# Reshaping a nanobody against a Devosia toxin

A tyrosine is the only aromatic residue in this largely helical site on a Devosia toxin, where it sits among aliphatic, polar and charged side chains. Every structure and binding outcome here is computed, and none comes from an assay.

Target: MPPPRISPAAQQDIDEIYLYGVLTYGPKQADSYTNSLRGAVLLIAEHPFMGRERDEVRPPIRLWHHEAHHLFYDLIDGTVVVQRVLHHSADWTELF

Starting nanobody: EVQLVESGGGLVQAGGSLRLSCVASGIDISSFAIAWYRQPPGNERDWVATISSIGTYYADSVKGRFTVSRDNAKNTLYLQMNSLEPEDTATYYCWDPWNFIWGQGTLVTVSS

Co-folded model of the target and the binder:
Amino acid sequence: MPPPRISPAAQQDIDEIYLYGVLTYGPKQADSYTNSLRGAVLLIAEHPFMGRERDEVRPPIRLWHHEAHHLFYDLIDGTVVVQRVLHHSADWTELF
Amino acid sequence: EVQLVESGGGLVQAGGSLRLSCVASGIDISSFAIAWYRQPPGNERDWVATISSIGTYYADSVKGRFTVSRDNAKNTLYLQMNSLEPEDTATYYCWDPWNFIWGQGTLVTVSS
Repeated sequence: MPPPRISPAAQQDIDEIYLYGVLTYGPKQADSYTNSLRGAVLLIAEHPFMGRERDEVRPPIRLWHHEAHHLFYDLIDGTVVVQRVLHHSADWTELF
Repeated sequence: EVQLVESGGGLVQAGGSLRLSCVASGIDISSFAIAWYRQPPGNERDWVATISSIGTYYADSVKGRFTVSRDNAKNTLYLQMNSLEPEDTATYYCWDPWNFIWGQGTLVTVSS
């Protein structure tokens, strides 16, 4: 099973989520949330089709809801690639 | 394999300075937030500082005395510690919150 990849944009999204957590809730809660988010990425890699496919953009992207955030990912040559990690209220369609 | 290795700890007199290093392998240290923590003897680990793509942030107890930087070419995080106090005595760790990886730690002892 190929390991998932994290795009540069998604890496920055994750970094911003972590820092927001540190500054708002403290480092222990930020670490816990970051670990759970990593768990969600690994789960997606194990079950790549469990996220809903969204045709609002081309090519379509899959969306998985994890707590306060949506993970947007696709499959490239059998590998899960997480493209963005955005707050669930974000207006995401113009980002793709 | 992801590893973080701290070095640079030692014995220093109060008022002195010390620079710690954290060398990463298996990850690109420029990509994610990386933090320094410390564990005083007999106590829990305390957050010291975090460096990220959007800024560098410090615990109140170290602001103005400690500076975090990184050298992406060497894949190395630094903690410059100035005006050291006995209360800064601790084992210092670097921490990768995304990969959930701690370094082994480096001991800093500040004598009065």

Numbering runs sequentially along each chain, without an antibody scheme. Each design is compared with its parent, the best design so far.

## Methionine in place of Ile34

Q: The binder's Ile34, in CDR1, makes no lasting target contact. What does methionine here do to the interaction?

A: It tightens the predicted interaction, and this design becomes the parent. Met34 makes no lasting contact either, so the contacts leave the gain unexplained.

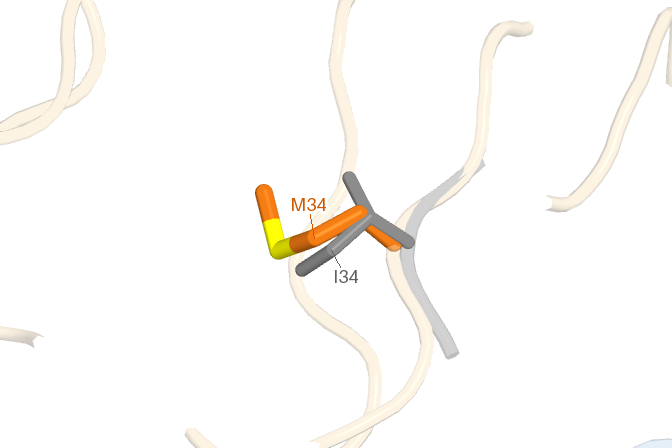
Methionine in place of Ile34, with the old side chain gray, the new one orange and no target residue (otherwise blue) near enough to draw. Each close-up shows one of several predicted models, with close polar atoms joined by dashes; only those that persist from model to model count as bonds in the text.

## Valine in place of Ile54

Q: Ile54, in CDR2, rests against the target's Gln12, Glu16 and Leu19. Does valine strengthen, weaken or preserve binding?

A: Roughly preserves it, by this estimate, and the parent stays. Val54 only grazes the first two, suggesting that isoleucine's extra reach matters little.

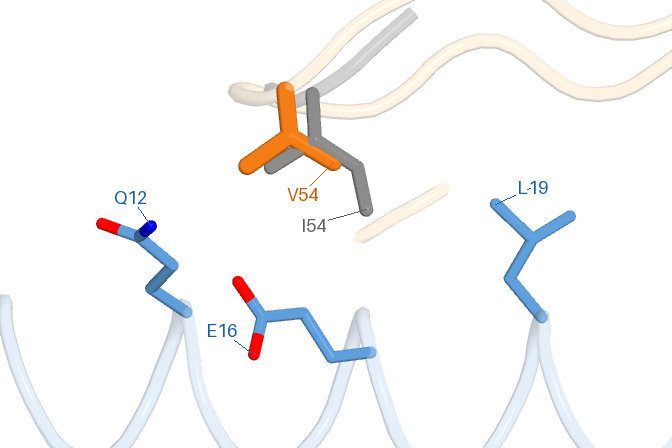
Valine in place of Ile54, beside the target's Gln12, Glu16 and Leu19.

## Arginine in place of Ser53

Q: Ser53, in CDR2, brushes the target's Gln12 and Asp15. What is the consequence of arginine?

A: Essentially unaltered predicted binding, so the parent stays. Arg53 reaches the target's Pro8 and hydrogen-bonds to Gln11, but the binder's Trp98 loses the target's Thr34, perhaps offsetting this.

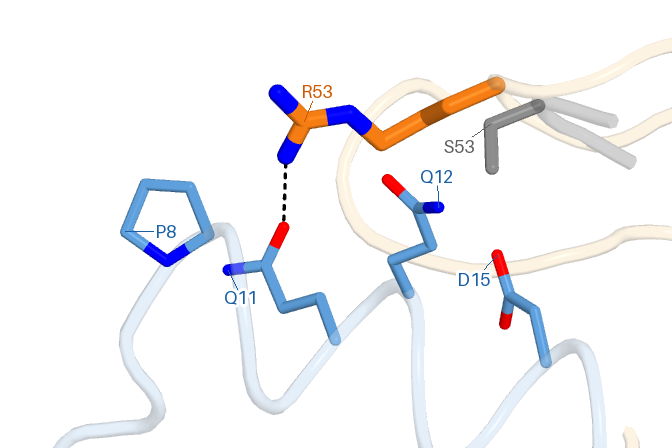
Arginine in place of Ser53, near the target's Pro8, Gln11, Gln12 and Asp15.

## Arginine, leucine and phenylalanine in place of Ser53, Tyr57 and Asn99

Q: Ser53 skims the target's Gln12 and Asp15, Tyr57 (CDR2) touches Leu19 and Leu23, and Asn99 (CDR3) grazes Arg38. What do these swaps do?

A: They tighten the modelled interaction, and all carry forward. Arg53 hydrogen-bonds to the target's Gln11, Leu57 adds Val22 to the nonpolar patch it covers, and Phe99 lies against Arg38. Fuller packing may explain the gain, though this design credits no single swap.

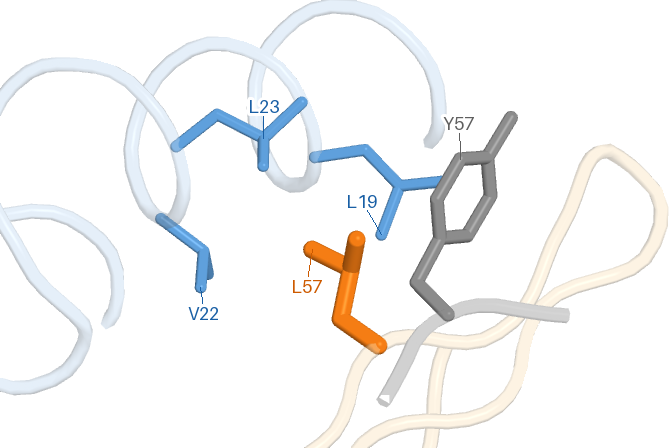
Leucine in place of Tyr57, beside the target's Leu19, Val22 and Leu23.

## Methionine in place of Pro97

Q: Pro97, in CDR3, sits against the target's Tyr18, Asp31 and Thr34. Is methionine expected to strengthen, weaken or preserve binding?

A: Weaken it, so the parent stays. Met97 trades the target's Asp31 for Ile14, while the binder's Trp95 loses its hydrogen bond to Asp31 and Phe99 leaves Arg38. Proline's rigid ring may position these neighbors.

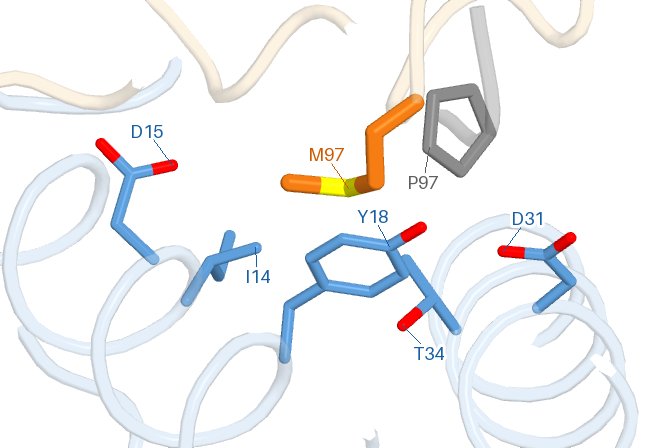
Methionine in place of Pro97, among the target's Ile14, Tyr18, Asp31 and Thr34.

## Valine, isoleucine and tyrosine in place of Thr50, Leu57 and Pro97

Q: Thr50 (CDR2) touches the target's Tyr18; Leu57 covers Leu19, Val22 and Leu23; Pro97 meets Tyr18, Asp31 and Thr34. What follows from swapping all three?

A: Greatly reduced predicted binding; none is kept. Val50 adds the target's Leu19, Ile57 holds its patch, and Tyr97 hydrogen-bonds to Asp15. Yet the binder's Ala33, Trp98 and Phe99 each lose packing. Removing proline may contribute, but the swaps cannot be separated.

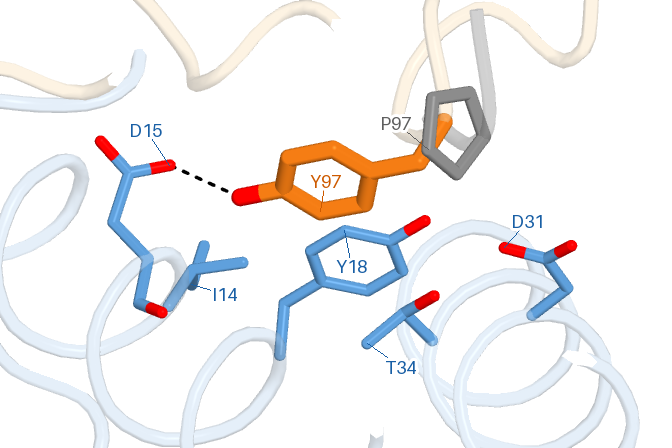
Tyrosine in place of Pro97, among the target's Ile14, Asp15, Tyr18, Asp31 and Thr34.

## Tyrosine in place of Leu57

Q: Leu57 spans the target's Leu19, Val22 and Leu23. What does restoring tyrosine do?

A: It sharply loosens the computed interaction, and leucine stays. Tyr57 misses the target's Val22, and the binder's Ile54 loses Asp15. This isolates leucine's value: its branched tip probably fits better than a flat ring.

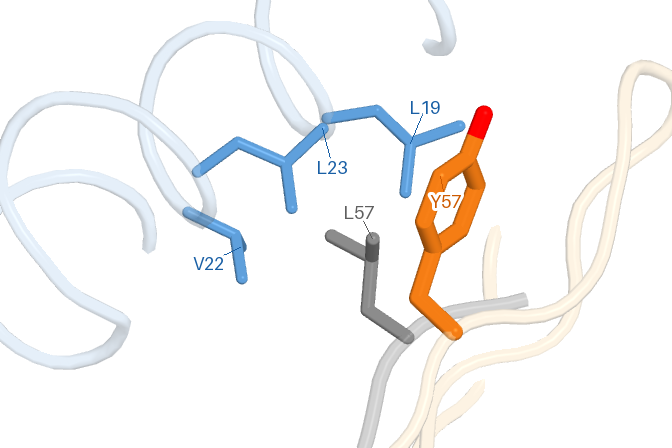
Tyrosine in place of Leu57, beside the target's Leu19, Val22 and Leu23.

## Tryptophan in place of Ile54

Q: Ile54 now touches the target's Gln12, Asp15, Glu16 and Leu19. How does tryptophan affect binding?

A: It weakens it, by this estimate, and is dropped. Trp54 hydrogen-bonds to the backbone of the target's Gln12 but loses Leu19. Since valine was tolerated, bulk seems the likelier problem.

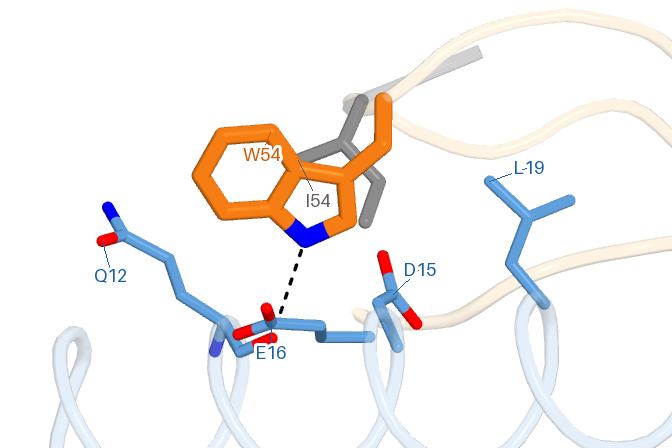
Tryptophan in place of Ile54, near the target's Gln12, Asp15, Glu16 and Leu19.

## Histidine, tryptophan and serine in place of Ile54, Gly55 and Trp98

Q: Ile54 meets the target's Gln12, Asp15, Glu16 and Leu19, which Gly55 just brushes. Trp98, in CDR3, nestles among the target's Ile6, Ile14, Thr34, Leu37, Arg38 and Val41. What is the combined consequence?

A: Much reduced predicted binding; the parent stays. The nanobody shifts, leaving His54 without steady contact, Trp55 on the target's Leu19, Val22 and Leu23, and Ser98 by Gln11, Ile14 and Asp15. Emptying Trp98's largely nonpolar pocket is a plausible, unisolated cause.

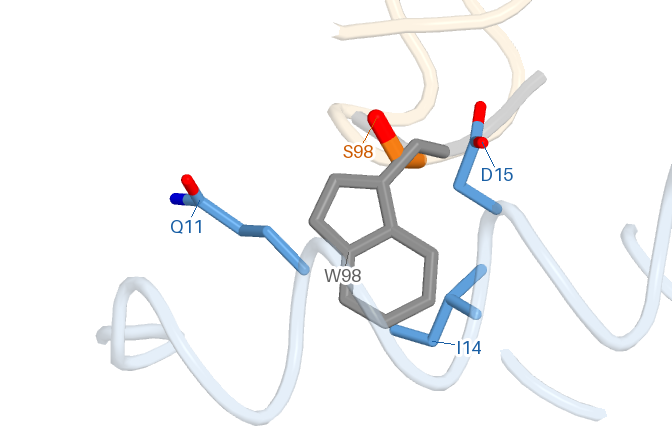
Serine in place of Trp98, with the old binder laid onto the new pose, near the target's Gln11, Ile14 and Asp15.

## Aspartate in place of Leu57

Q: What does aspartate do where Leu57 covers the target's Leu19, Val22 and Leu23?

A: It greatly loosens the predicted interaction and is dropped. Asp57 scarcely reaches the two leucines. A short, charged side chain probably prefers water to this greasy surface.

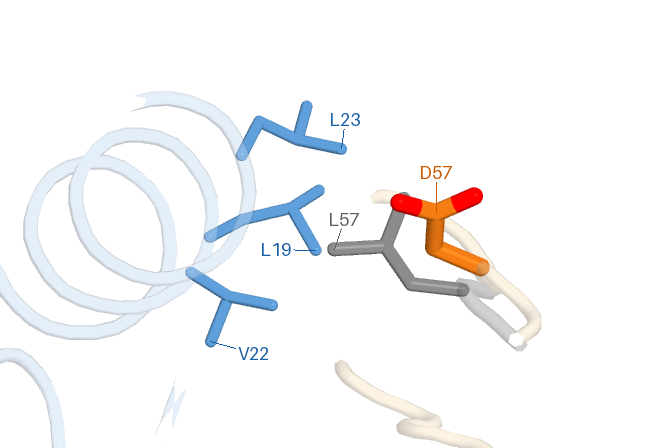
Aspartate in place of Leu57, beside the target's Leu19, Val22 and Leu23.

## Phenylalanine in place of Ser52

Q: Ser52, in CDR2, lies against the target's Asp15 and Leu19. Does phenylalanine strengthen, weaken or preserve binding?

A: Weakens it severely, by this estimate; serine stays. Phe52 adds the target's Tyr18, but the binder's Arg53 loses its hydrogen bond to Gln11, and Ile54 loses Gln12 and Asp15. The ring may push the loop away.

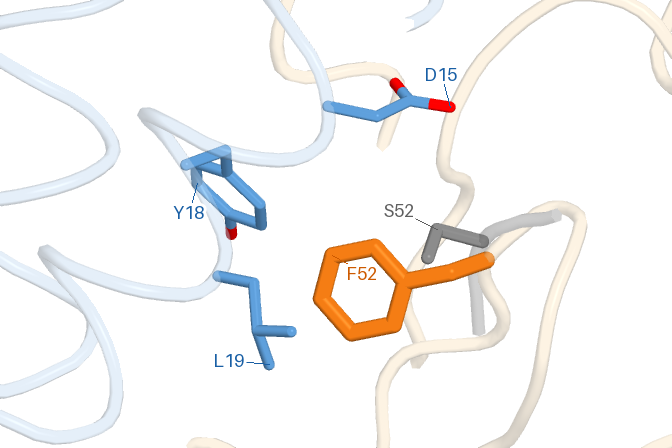
Phenylalanine in place of Ser52, near the target's Asp15, Tyr18 and Leu19.

## Valine and phenylalanine in place of Ser52 and Leu57

Q: Ser52 touches the target's Asp15 and Leu19, and Leu57 covers Leu19, Val22 and Leu23. What follows from this pair?

A: Sharply reduced modelled binding; neither is kept. Val52 retains only the target's Asp15, and Phe57 only Leu19. The binder's Ile54 and Trp98 also shed contacts. Either larger side chain could be unseating CDR2.

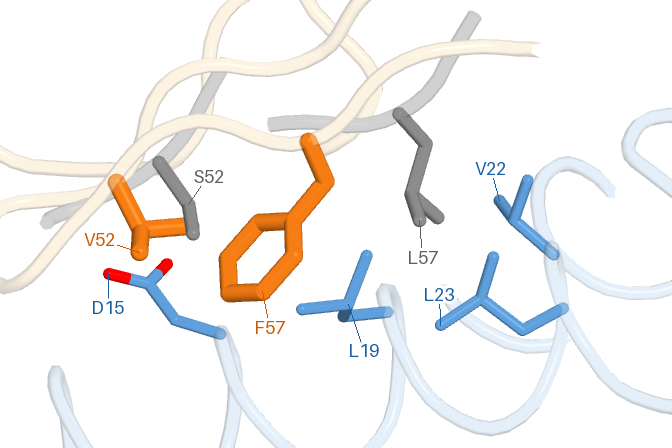
Valine and phenylalanine in place of Ser52 and Leu57, near the target's Asp15, Leu19, Val22 and Leu23.

## Valine and lysine in place of Ile54 and Phe100

Q: Ile54 contacts the target's Gln12, Asp15, Glu16 and Leu19, while Phe100, in CDR3, rests on Asn35. What do these swaps do?

A: They tighten the predicted interaction, giving a new parent. Val54 gives up only the target's Leu19, Lys100 keeps Asn35, and the binder's Arg53 gains packing and a backbone hydrogen bond with Asp15. Lysine may suit its polar surroundings better, but it is never tested alone.

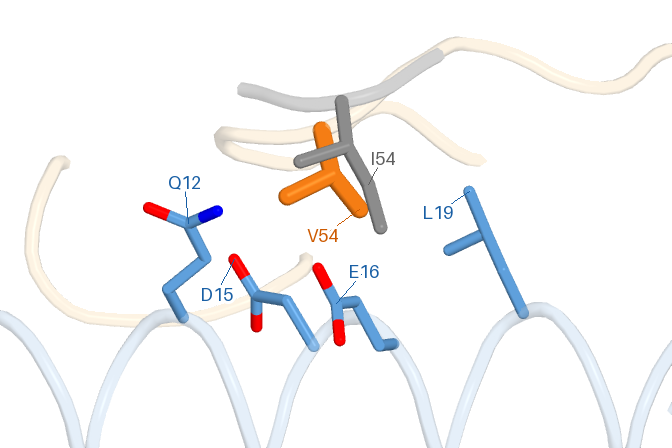
Valine in place of Ile54, beside the target's Gln12, Asp15, Glu16 and Leu19.

## Tyrosine and asparagine in place of Phe32 and Phe99

Q: Phe32, in CDR1, touches the target's Ile6, Gln11 and Ile14, and Phe99 lies against Arg38. How does binding respond?

A: It weakens greatly, by this estimate, and the parent stays. Tyr32 loses both target isoleucines, Asn99 only skims Arg38, and the binder's Arg53 lets go of Gln11. Added polarity may spoil the packing at either position.

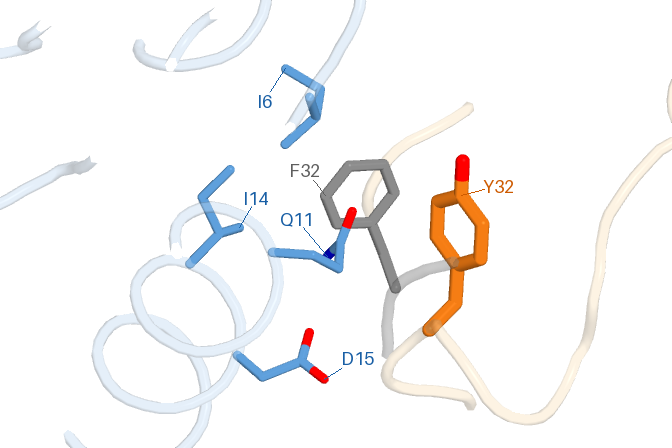
Tyrosine in place of Phe32, near the target's Ile6, Gln11, Ile14 and Asp15.

## Tryptophan in place of Leu57

Q: Leu57 still covers the target's Leu19, Val22 and Leu23. What is the consequence of tryptophan?

A: Far lower predicted binding, so leucine stays. No reliable pose emerges, making crowding by the large ring only a guess.

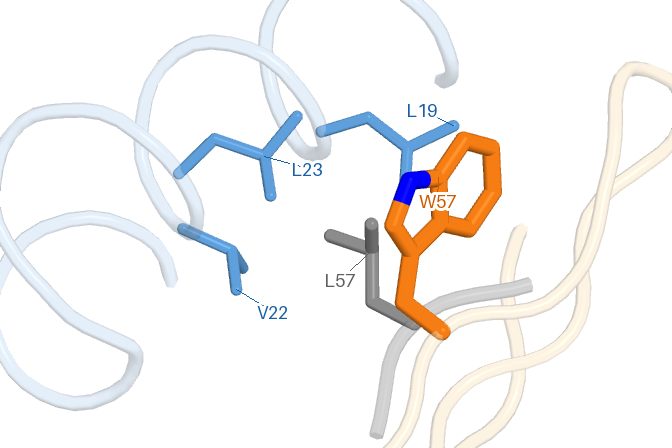
Tryptophan in place of Leu57, with the target's Leu19, Val22 and Leu23.

## Tyrosine in place of Leu57, alongside Val54 and Lys100

Q: What does tyrosine do in this parent, where Leu57 meets the same three target residues?

A: It again loosens the computed interaction sharply and is dropped. Tyr57 misses the target's Val22 and the binder's Val54 loses Asp15, suggesting the same mismatch in shape.

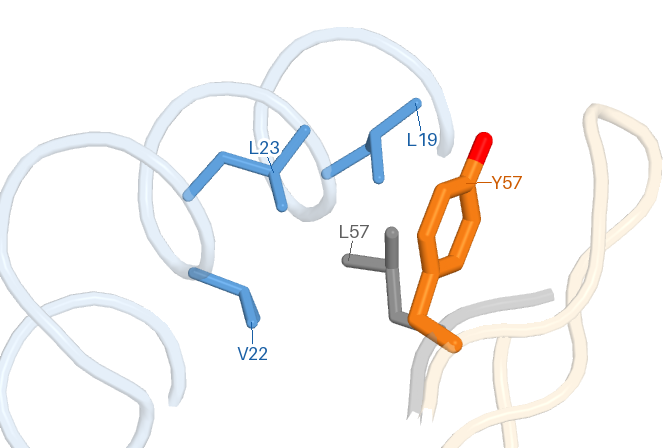
Tyrosine in place of Leu57, beside the target's Leu19, Val22 and Leu23.

## Isoleucine in place of Trp98

Q: Trp98 fills the target's pocket from Ile6 and Ile14 across to Val41, with a backbone hydrogen bond to Asn35. Does isoleucine strengthen, weaken or preserve binding?

A: Weakens it drastically, by this estimate; tryptophan stays. The complex cannot be modelled with confidence, but isoleucine, although nonpolar, is probably too small.

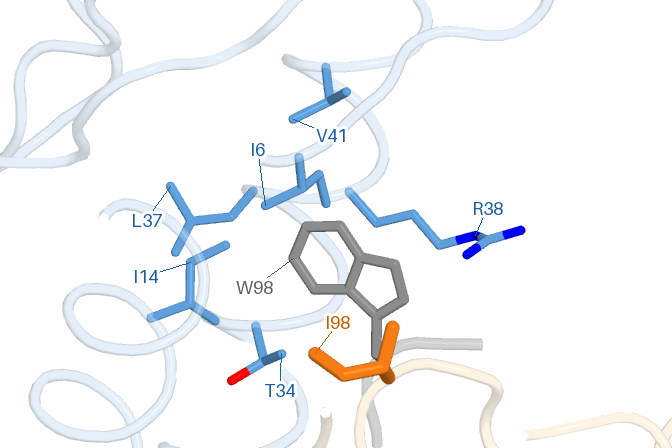
Isoleucine in place of Trp98, with the target's Ile6, Ile14, Thr34, Leu37, Arg38 and Val41.

## Arginine in place of Leu57, isoleucine in place of Pro97 and Phe99

Q: Leu57 covers the target's Leu19, Val22 and Leu23; Pro97 meets Tyr18, Asp31 and Thr34; Phe99 touches Arg38. What follows from these swaps?

A: Heavily reduced predicted binding; none is kept. Arg57 retains only the target's Leu23, Ile97 only Tyr18, and Ile99 nothing steady. New hydrogen bonds from the binder's Trp98 and Lys100 apparently cannot repay the lost packing.

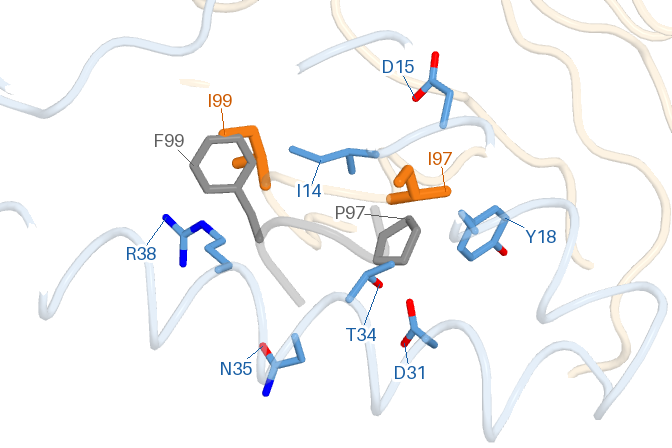
Isoleucine in place of Pro97 and Phe99, near the target's Tyr18, Asp31, Thr34 and Arg38.

## What the target wants

The best design carries Met34, Arg53, Val54, Leu57, Phe99 and Lys100. It is predicted to bind far better than the start, with a confidently modelled interface.

Final nanobody: EVQLVESGGGLVQAGGSLRLSCVASGIDISSFAMAWYRQPPGNERDWVATISRVGTLYADSVKGRFTVSRDNAKNTLYLQMNSLEPEDTATYYCWDPWFKIWGQGTLVTVSS

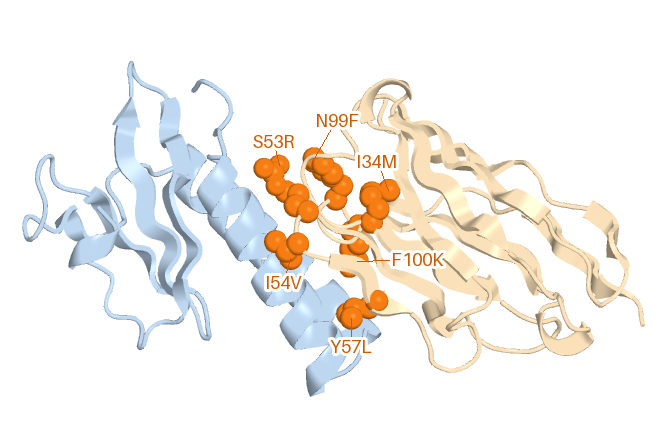
The final complex, with the target pale blue, the binder pale orange and side chains that differ from the start as orange spheres.

The predictions favor a binder with bulky Trp98 in the target's largely nonpolar pocket, branched Leu57 on the Leu19, Val22 and Leu23 patch, and rigid Pro97 against Tyr18. In CDR2, they favor a small residue at 52 and a modest aliphatic one at 54. Met34 helps without steady target contact.

Support is less direct for the binder's Phe32 and Phe99 as packing partners, and for Arg53 and Lys100 by the target's polar Gln11, Asp15 and Asn35. The binder's unchanged Tyr37 and Trp95 hydrogen-bond to the target's Asp31.

The predictions argue against rings or charges at binder position 57, bulk at 52 or 54, replacing Pro97, shrinking Trp98, and gaining a hydrogen bond at the cost of neighboring contacts.